Student: The target is the mitochondrial import receptor subunit TOM20 from a flowering plant: MDGMPTNDIDRQFFFEAALMTAEATYAKNPLDADNLTRWGGALLELSQFQQGPNCIKMVEDSISKLEEALEVNPRKHDTLWCLGNAYTSHAFLTPDHEVAKTYFRKASQYFQRAVEETARWPSDQLLA

The starting binder is a nanobody: EVQLVESGGGLVQAGGSLRLSCVASGIIFGDGLMAWYRQPPGNERDWVATIRSDRTKYADSVKGRFTVSRDNAKNTLYLQMNSLEPEDTATYYCWDAPNQIWGQGTLVTVSS

Structure prediction before any mutation:
Amino acid sequence: MDGMPTNDIDRQFFFEAALMTAEATYAKNPLDADNLTRWGGALLELSQFQQGPNCIKMVEDSISKLEEALEVNPRKHDTLWCLGNAYTSHAFLTPDHEVAKTYFRKASQYFQRAVEETARWPSDQLLA
Amino acid sequence: EVQLVESGGGLVQAGGSLRLSCVASGIIFGDGLMAWYRQPPGNERDWVATIRSDRTKYADSVKGRFTVSRDNAKNTLYLQMNSLEPEDTATYYCWDAPNQIWGQGTLVTVSS
Repeated sequence: MDGMPTNDIDRQFFFEAALMTAEATYAKNPLDADNLTRWGGALLELSQFQQGPNCIKMVEDSISKLEEALEVNPRKHDTLWCLGNAYTSHAFLTPDHEVAKTYFRKASQYFQRAVEETARWPSDQLLA
Repeated sequence: EVQLVESGGGLVQAGGSLRLSCVASGIIFGDGLMAWYRQPPGNERDWVATIRSDRTKYADSVKGRFTVSRDNAKNTLYLQMNSLEPEDTATYYCWDAPNQIWGQGTLVTVSS
């Protein structure tokens, strides 16, 4: 049990460093879908260390970066998975039940697309 | 199958202008992200400009001199290059995000 505060500090430092790297990479090439996905993922992870409106804002920033990644690569399965997770988090942070339902629906759609892209066969194997 | 073919490259004096075209065959995705890149001789491919819907973005080195546009009726992406400098010498490539494909490139040589 003694490692829990240290583990959270180490995780937070790791993802804060990831943000700095993502911003630097973006300045050189804004069309790097892997970088945009890592950026959005890091924002989502760091949102867990925020409270109140800051948490929601960081989740929204995560979604923005991940959707930008899909503009660059619309079939990127890890981006689709992360968007599913990000919209799920947004839904749980949303007190209005009807609005939260819309976020859960978006999450489900992204998860379904991610499953479809992961299960593609055999044309994806031939292209690899 | 979707193919992208660039044209309009050539030799031009510094200060001159060129208009590059990238014609798509097969499918065109309207509002999808497309971009221009360039590869100077002996160097890596560098991002130049992006268009998506009606929004455009430019690398700092070309901002104010280059304009990207798209004519969906003709399945054609354009790059208007003004005030060309020798440092703009490169093979220019178009790229289509929806299909994840590159064109073959068109060479632009800017003489001093």

Where do they meet?

Tutor: On a patch of helix and loop, where the target presents Lys28, Asn29, Pro30 and Leu31 alongside Glu71, Val72, Asn73 and Pro74. The binder reaches it with all three CDR loops and with framework residues Tyr37 and Trp47. Numbering runs sequentially along each chain, without an antibody scheme. All structures and binding effects here are computed predictions, and none is an experimental measurement.

Student: The binder's Gln100, in CDR3, hydrogen-bonds to the backbone of target Val72 and rests against Asn73. What's the likely effect of Q100I?

Tutor: Likely a large loss in binding. The model no longer places the binder reliably. Isoleucine's side chain cannot form hydrogen bonds, so losing the link to the backbone is a plausible cause.

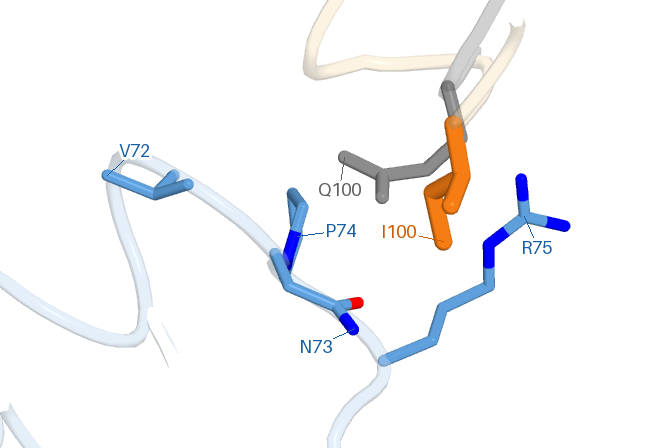
Q100I near target Val72, Asn73, Pro74 and Arg75, with the old side chain gray, the new one orange and the target's residues blue. Only one of the repeated predictions is pictured each time, with dashes for its possible hydrogen bonds; the text follows the consensus of the predictions, so the two can differ.

Student: Binder Ala97, also in CDR3, sits against target Val72. Does A97F make a better or a worse binder?

Tutor: A far worse one, as predicted, with no dependable docking position. Phenylalanine is nonpolar like Val72, but its ring probably needs more room than this spot offers.

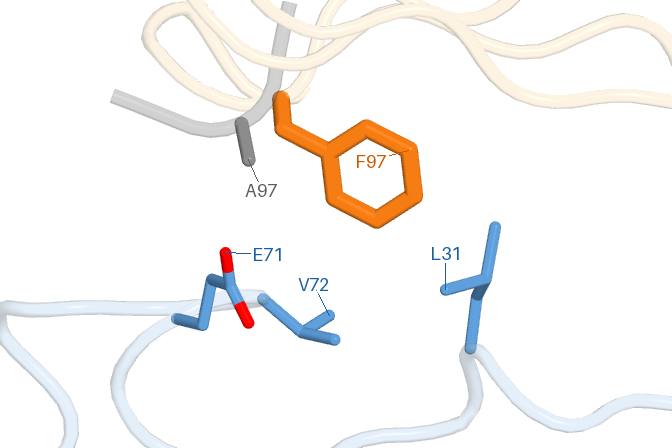
A97F with target Leu31, Glu71 and Val72.

Student: In CDR1, binder Leu33 touches target Leu31 and Glu71. What's the verdict on L33N?

Tutor: Unfavorable: much weaker predicted binding, and the arrangement of the complex becomes uncertain. Asparagine is roughly leucine's size, but its polar amide is presumably a poor neighbor for the greasy Leu31.

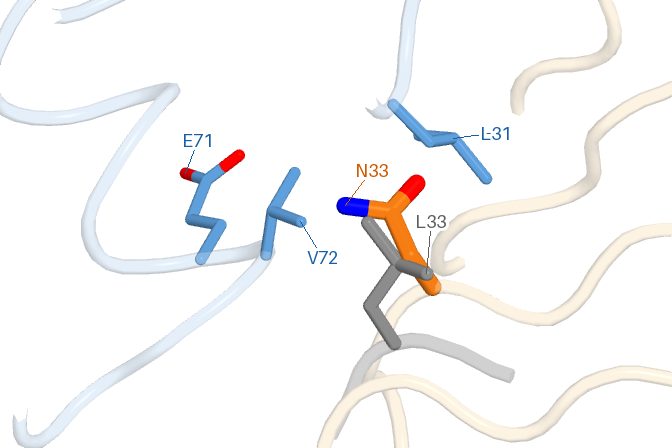
L33N with target Leu31, Glu71 and Val72.

Student: Binder Ala97 meets Val72, and Pro98 beside it just grazes target Pro74. Do A97G and P98R together improve recognition?

Tutor: No, predicted recognition worsens. Gly97 hardly reaches Val72 and Arg98 finds no lasting partner, although binder Leu33 picks up Val72 and Trp95 picks up Leu31. Losing alanine's methyl group or proline's rigidity could each hurt, and this design cannot separate them.

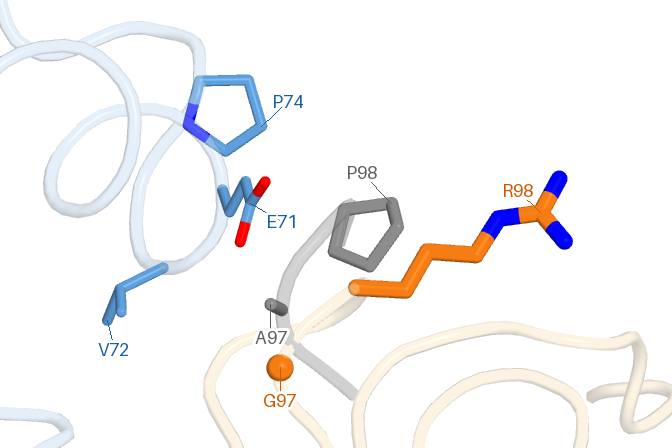
A97G and P98R with target Glu71, Val72 and Pro74.

Student: Binder Arg55, in CDR2, brushes target Glu71, while Gln100 bonds to the Val72 backbone. Do R55Q and Q100E weaken or strengthen binding?

Tutor: They weaken it sharply in the prediction, leaving no convincing complex. Glutamate keeps glutamine's shape but cannot donate a hydrogen bond, and both mutations make the binder more negative near the acidic Glu71. Either could contribute.

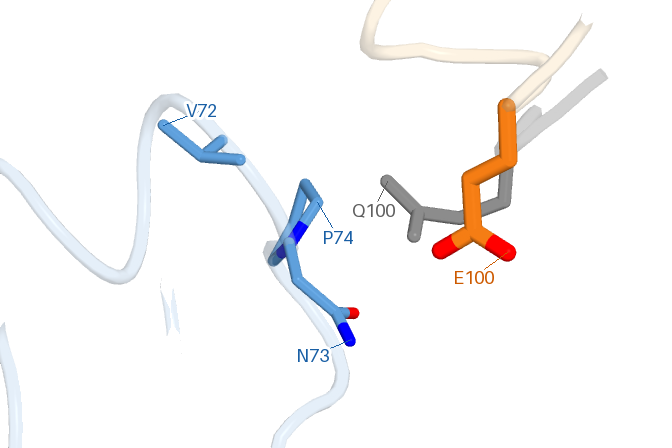
Q100E with target Val72, Asn73 and Pro74.

Student: Back at binder Ala97, against Val72, how does A97Y look for binding?

Tutor: Poor; predicted binding deteriorates badly, and the binder's placement is unresolved. Tyrosine fares like phenylalanine, which supports the idea that an aromatic ring is too bulky here.

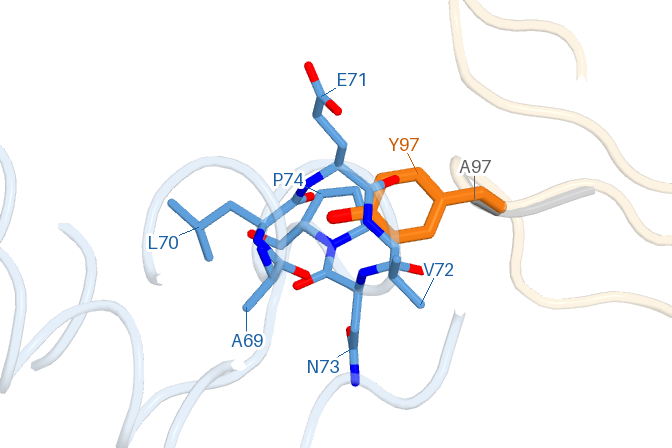
A97Y laid onto the earlier design's pose, with target residues Ala69 through Pro74.

Student: The starting binder is still the best design so far, with Arg55 skimming Glu71 and Ala97 touching Val72. What's the likely effect of R55G with A97V?

Tutor: Likely a gain in binding, and both mutations carry forward. Val97 keeps the contact with Val72, Gly55 has no consistent partner, and binder Pro98 now settles against Pro74. Binder Tyr37 and Trp47 lose their contacts with Leu31, while Arg52 lies less closely along Glu71 but keeps its salt bridge. Valine may add nonpolar surface without a ring's bulk, though the credit belongs to the pair.

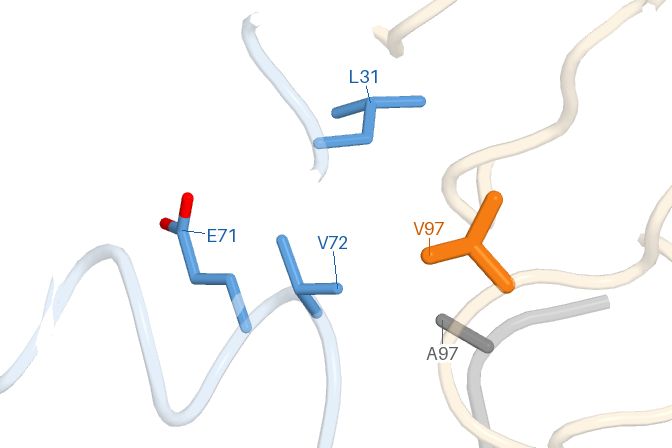
A97V with target Leu31, Glu71 and Val72.

Student: That salt bridge ties binder Arg52, in CDR2, to target Glu71. Does R52T give a better or a worse binder?

Tutor: A much worse one, by prediction, with no trustworthy binding geometry. Threonine is short and neutral, so it probably offers neither the reach nor the charge to pair with Glu71.

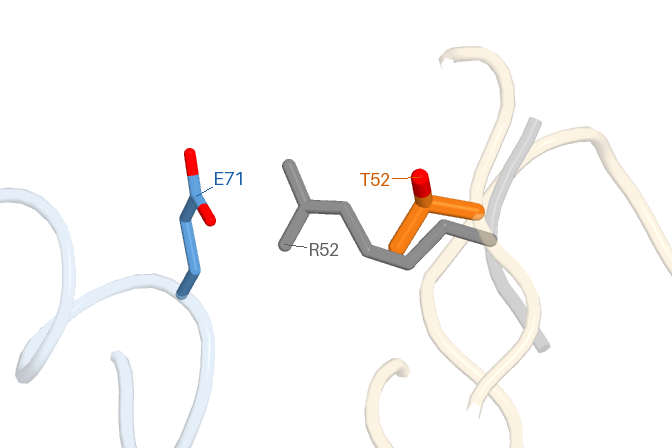
R52T with target Glu71.

Student: In the best design so far, binder Leu33 lies against Glu71. What's the verdict on L33R?

Tutor: Unfavorable: far weaker computed binding, and no clear way for the binder to sit. Arginine might seem a match for Glu71, but this position also borders Leu31 and Val72, where a charge is probably costly to bury.

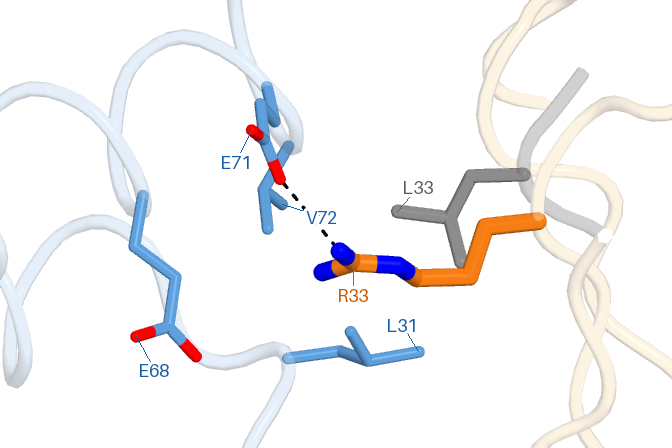
L33R with target Leu31, Glu68, Glu71 and Val72.

Student: Starting again from Leu33 against Glu71, does L33F improve recognition?

Tutor: Yes, predicted recognition improves, and this becomes the best design so far. Phe33 spans target Leu31, Glu71 and Val72, and binder Trp47 regains its contact with Leu31. The flat, nonpolar ring appears to bridge the two stretches of the site more fully than leucine does.

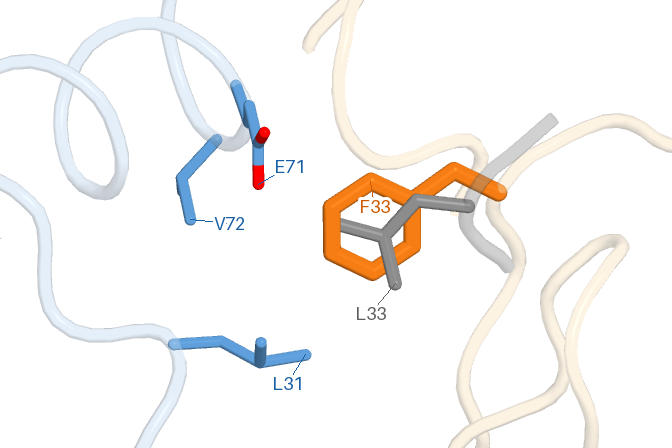
L33F with target Leu31, Glu71 and Val72.

Student: So binder Phe33 covers Leu31, Glu71 and Val72, and Pro98 meets Pro74. Do F33N and P98V weaken or strengthen binding?

Tutor: They greatly weaken it in the model, which cannot settle on a bound position. Asparagine at 33 is already damaging alone in the starting binder, so this says little about valine at 98.

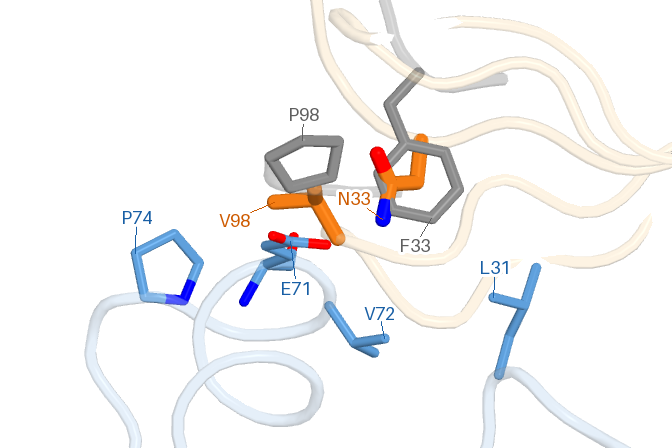
F33N and P98V with target Leu31, Glu71, Val72 and Pro74.

Student: In CDR3, Val97 touches target Val72 and Pro98 touches Pro74. How does V97S with P98W look?

Tutor: Poor; expected binding falls steeply, and no reliable complex emerges. Serine puts a polar group beside Val72, while tryptophan replaces a compact, rigid residue with a bulky one. Either could upset the loop's fit.

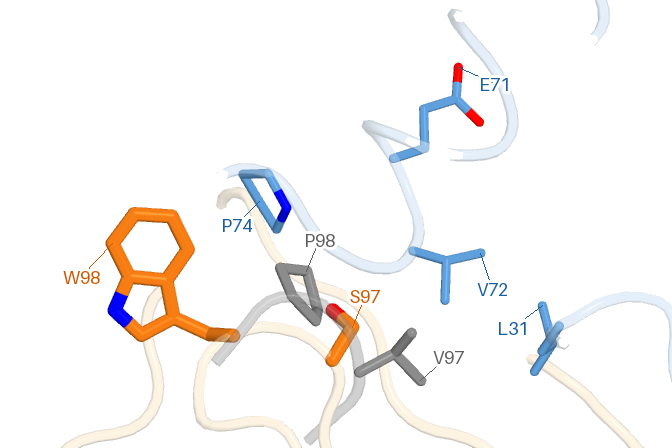
V97S and P98W with target Leu31, Glu71, Val72 and Pro74.

Student: F33Y adds a hydroxyl to the binder's ring that contacts Leu31, Glu71 and Val72. What's the likely effect?

Tutor: Likely a large loss in binding. Tyr33 still touches Leu31 and Glu71 but misses Val72, and binder Trp95 loses a contact it has been making with Leu31. The hydroxyl may be hard to accommodate in a snug, largely nonpolar space, nudging the ring aside.

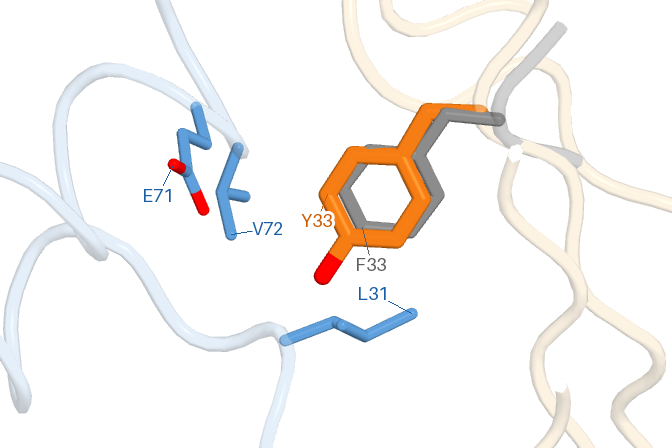
F33Y with target Leu31, Glu71 and Val72.

Student: With Phe33 on those same three target residues, does F33W make a better or a worse binder?

Tutor: A far worse predicted binder. Trp33 retains only Leu31. Elsewhere, binder Trp47 parts from Leu31, Pro98 from Pro74 and Gln100 from Asn73. Such scattered losses suggest that the larger ring props the surfaces apart.

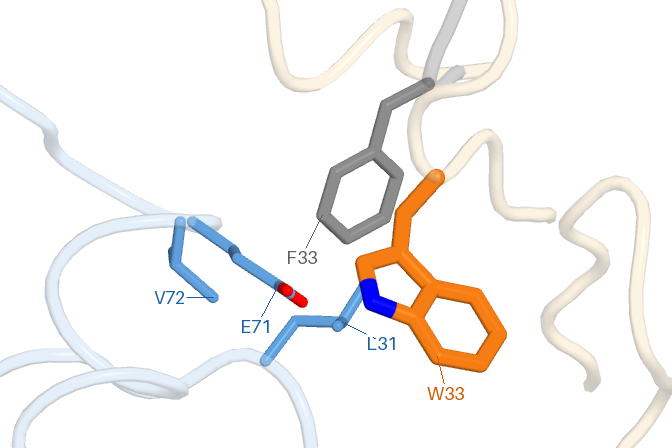
F33W with target Leu31, Glu71 and Val72.

Student: What's the verdict on F33K, which puts a positive charge where the ring meets Glu71, Leu31 and Val72?

Tutor: Unfavorable: much weaker modelled binding, with the docking left in doubt. As with arginine, any attraction to Glu71 apparently cannot make up for the lost nonpolar fit.

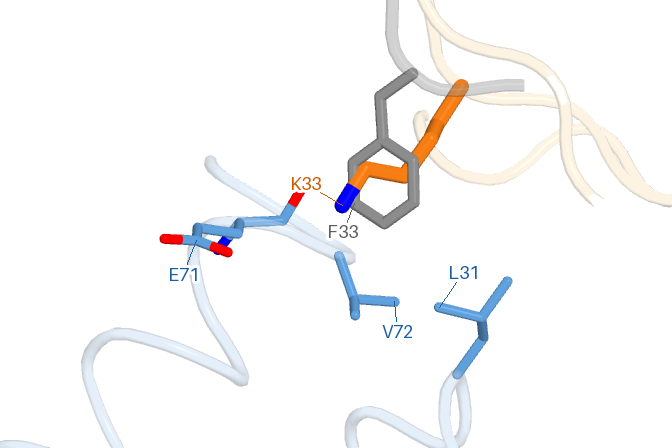
F33K with target Leu31, Glu71 and Val72.

Student: Binder Thr50, in CDR2, lightly touches Leu31, which Phe33 covers along with Glu71 and Val72. Do F33S and T50S improve recognition?

Tutor: No, predicted recognition worsens greatly, and the binder has no well-defined position. Both mutations remove nonpolar surface near Leu31. Losing the ring is the likelier cause, given the other polar residues at 33, but neither mutation is isolated.

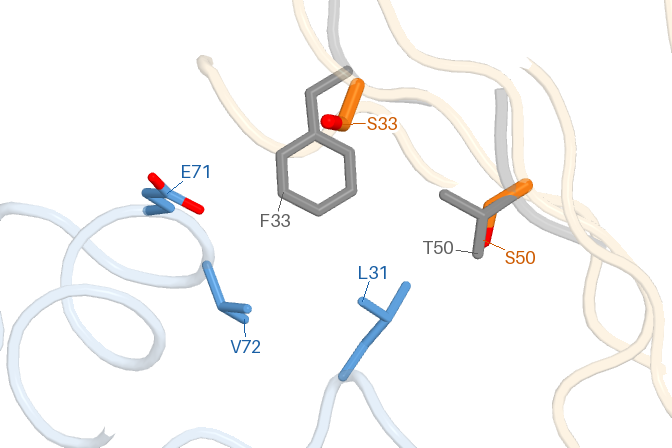
F33S and T50S laid onto the earlier design's pose, with target Leu31, Glu71 and Val72.

Student: Binder Gln100 still bonds to the Val72 backbone and leans on Asn73. Does Q100M weaken or strengthen binding?

Tutor: It is predicted to weaken it severely, and the model offers no firm placement. Methionine has similar length and flexibility but no amide, which points again to the hydrogen bond.

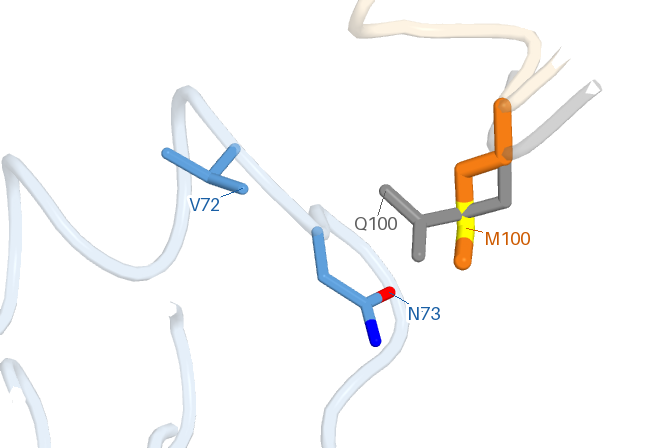
Q100M with target Val72 and Asn73.

Student: Phe33 contacts Leu31, Glu71 and Val72, and Val97 shares Val72. How does F33W look together with V97A?

Tutor: Poor; computed binding drops a long way. Trp33 touches Leu31 and Glu71, Ala97 touches Val72, and binder Lys57 gains a hydrogen bond to target Tyr26. However, Trp47 loses Leu31 and Pro98 loses Pro74. Shrinking residue 97 does not seem to make enough room for tryptophan.

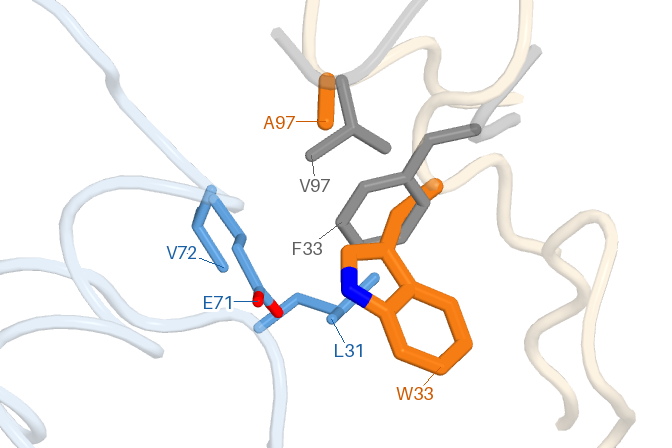
F33W and V97A with target Leu31, Glu71 and Val72.

Student: Binder Arg52 pairs with Glu71, and Gln100 holds the Val72 backbone beside Asn73. What's the likely effect of R52G with Q100F?

Tutor: Likely a large loss in binding, with no credible bound arrangement. Neither replacement can make the original polar link. That fits the single mutations at both positions, though their shares here are unknown.

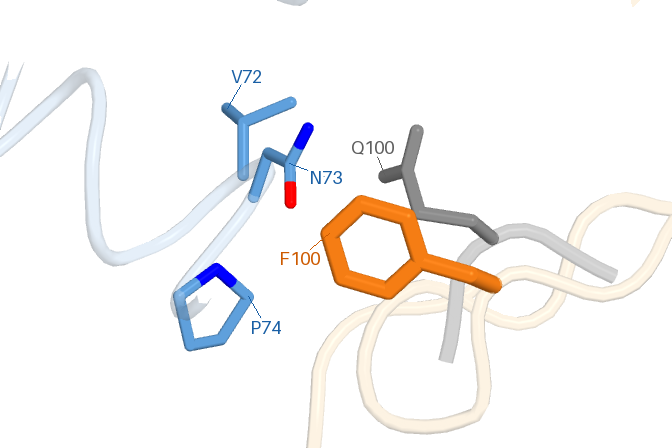
Q100F laid onto the earlier design's pose, with target Val72, Asn73 and Pro74.

Student: Which design is best overall?

Tutor: The one carrying L33F, R55G and A97V. It is predicted to bind far better than the starting binder, and its interface is modelled with confidence. Its sequence is: EVQLVESGGGLVQAGGSLRLSCVASGIIFGDGFMAWYRQPPGNERDWVATIRSDGTKYADSVKGRFTVSRDNAKNTLYLQMNSLEPEDTATYYCWDVPNQIWGQGTLVTVSS

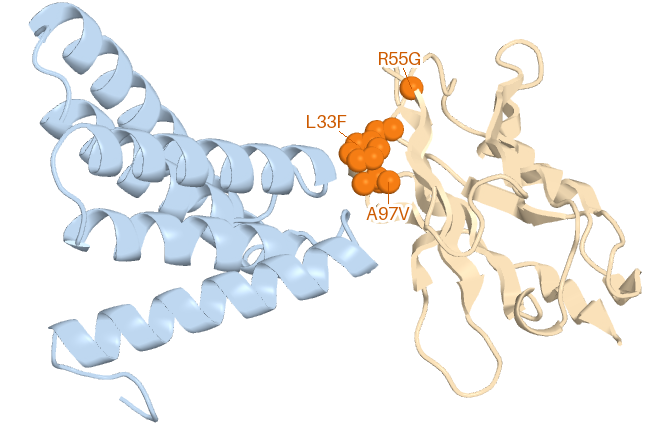
The whole final complex, with the target pale blue, the binder pale orange and the side chains that differ from the start as orange spheres.

Student: What does this target want from a binder?

Tutor: The predictions favor a closely fitted nonpolar center with polar anchors beside it. At binder position 33, phenylalanine does best, bridging target Leu31, Glu71 and Val72. Leucine is tolerated, while polar or charged side chains, tyrosine and tryptophan are all disfavored. Position 97 suits a small nonpolar residue against Val72, with no aromatic ring. Valine appears in the best design, though its benefit is not separated from that of Gly55.

The favored anchors are Arg52, for its salt bridge to Glu71, and Gln100, for its hydrogen bond to the Val72 backbone. Every design that replaces either is predicted to bind far worse. Binder Pro98 rests on Pro74, but changes only alongside other mutations, so its importance is less certain. Tyr37 bonds to Asn29, Trp47 covers Pro30, and both join Trp95 around Leu31; these three are never varied. Overall, the predictions argue against overfilling the center, placing a charge in it, or trading either anchor for nonpolar bulk.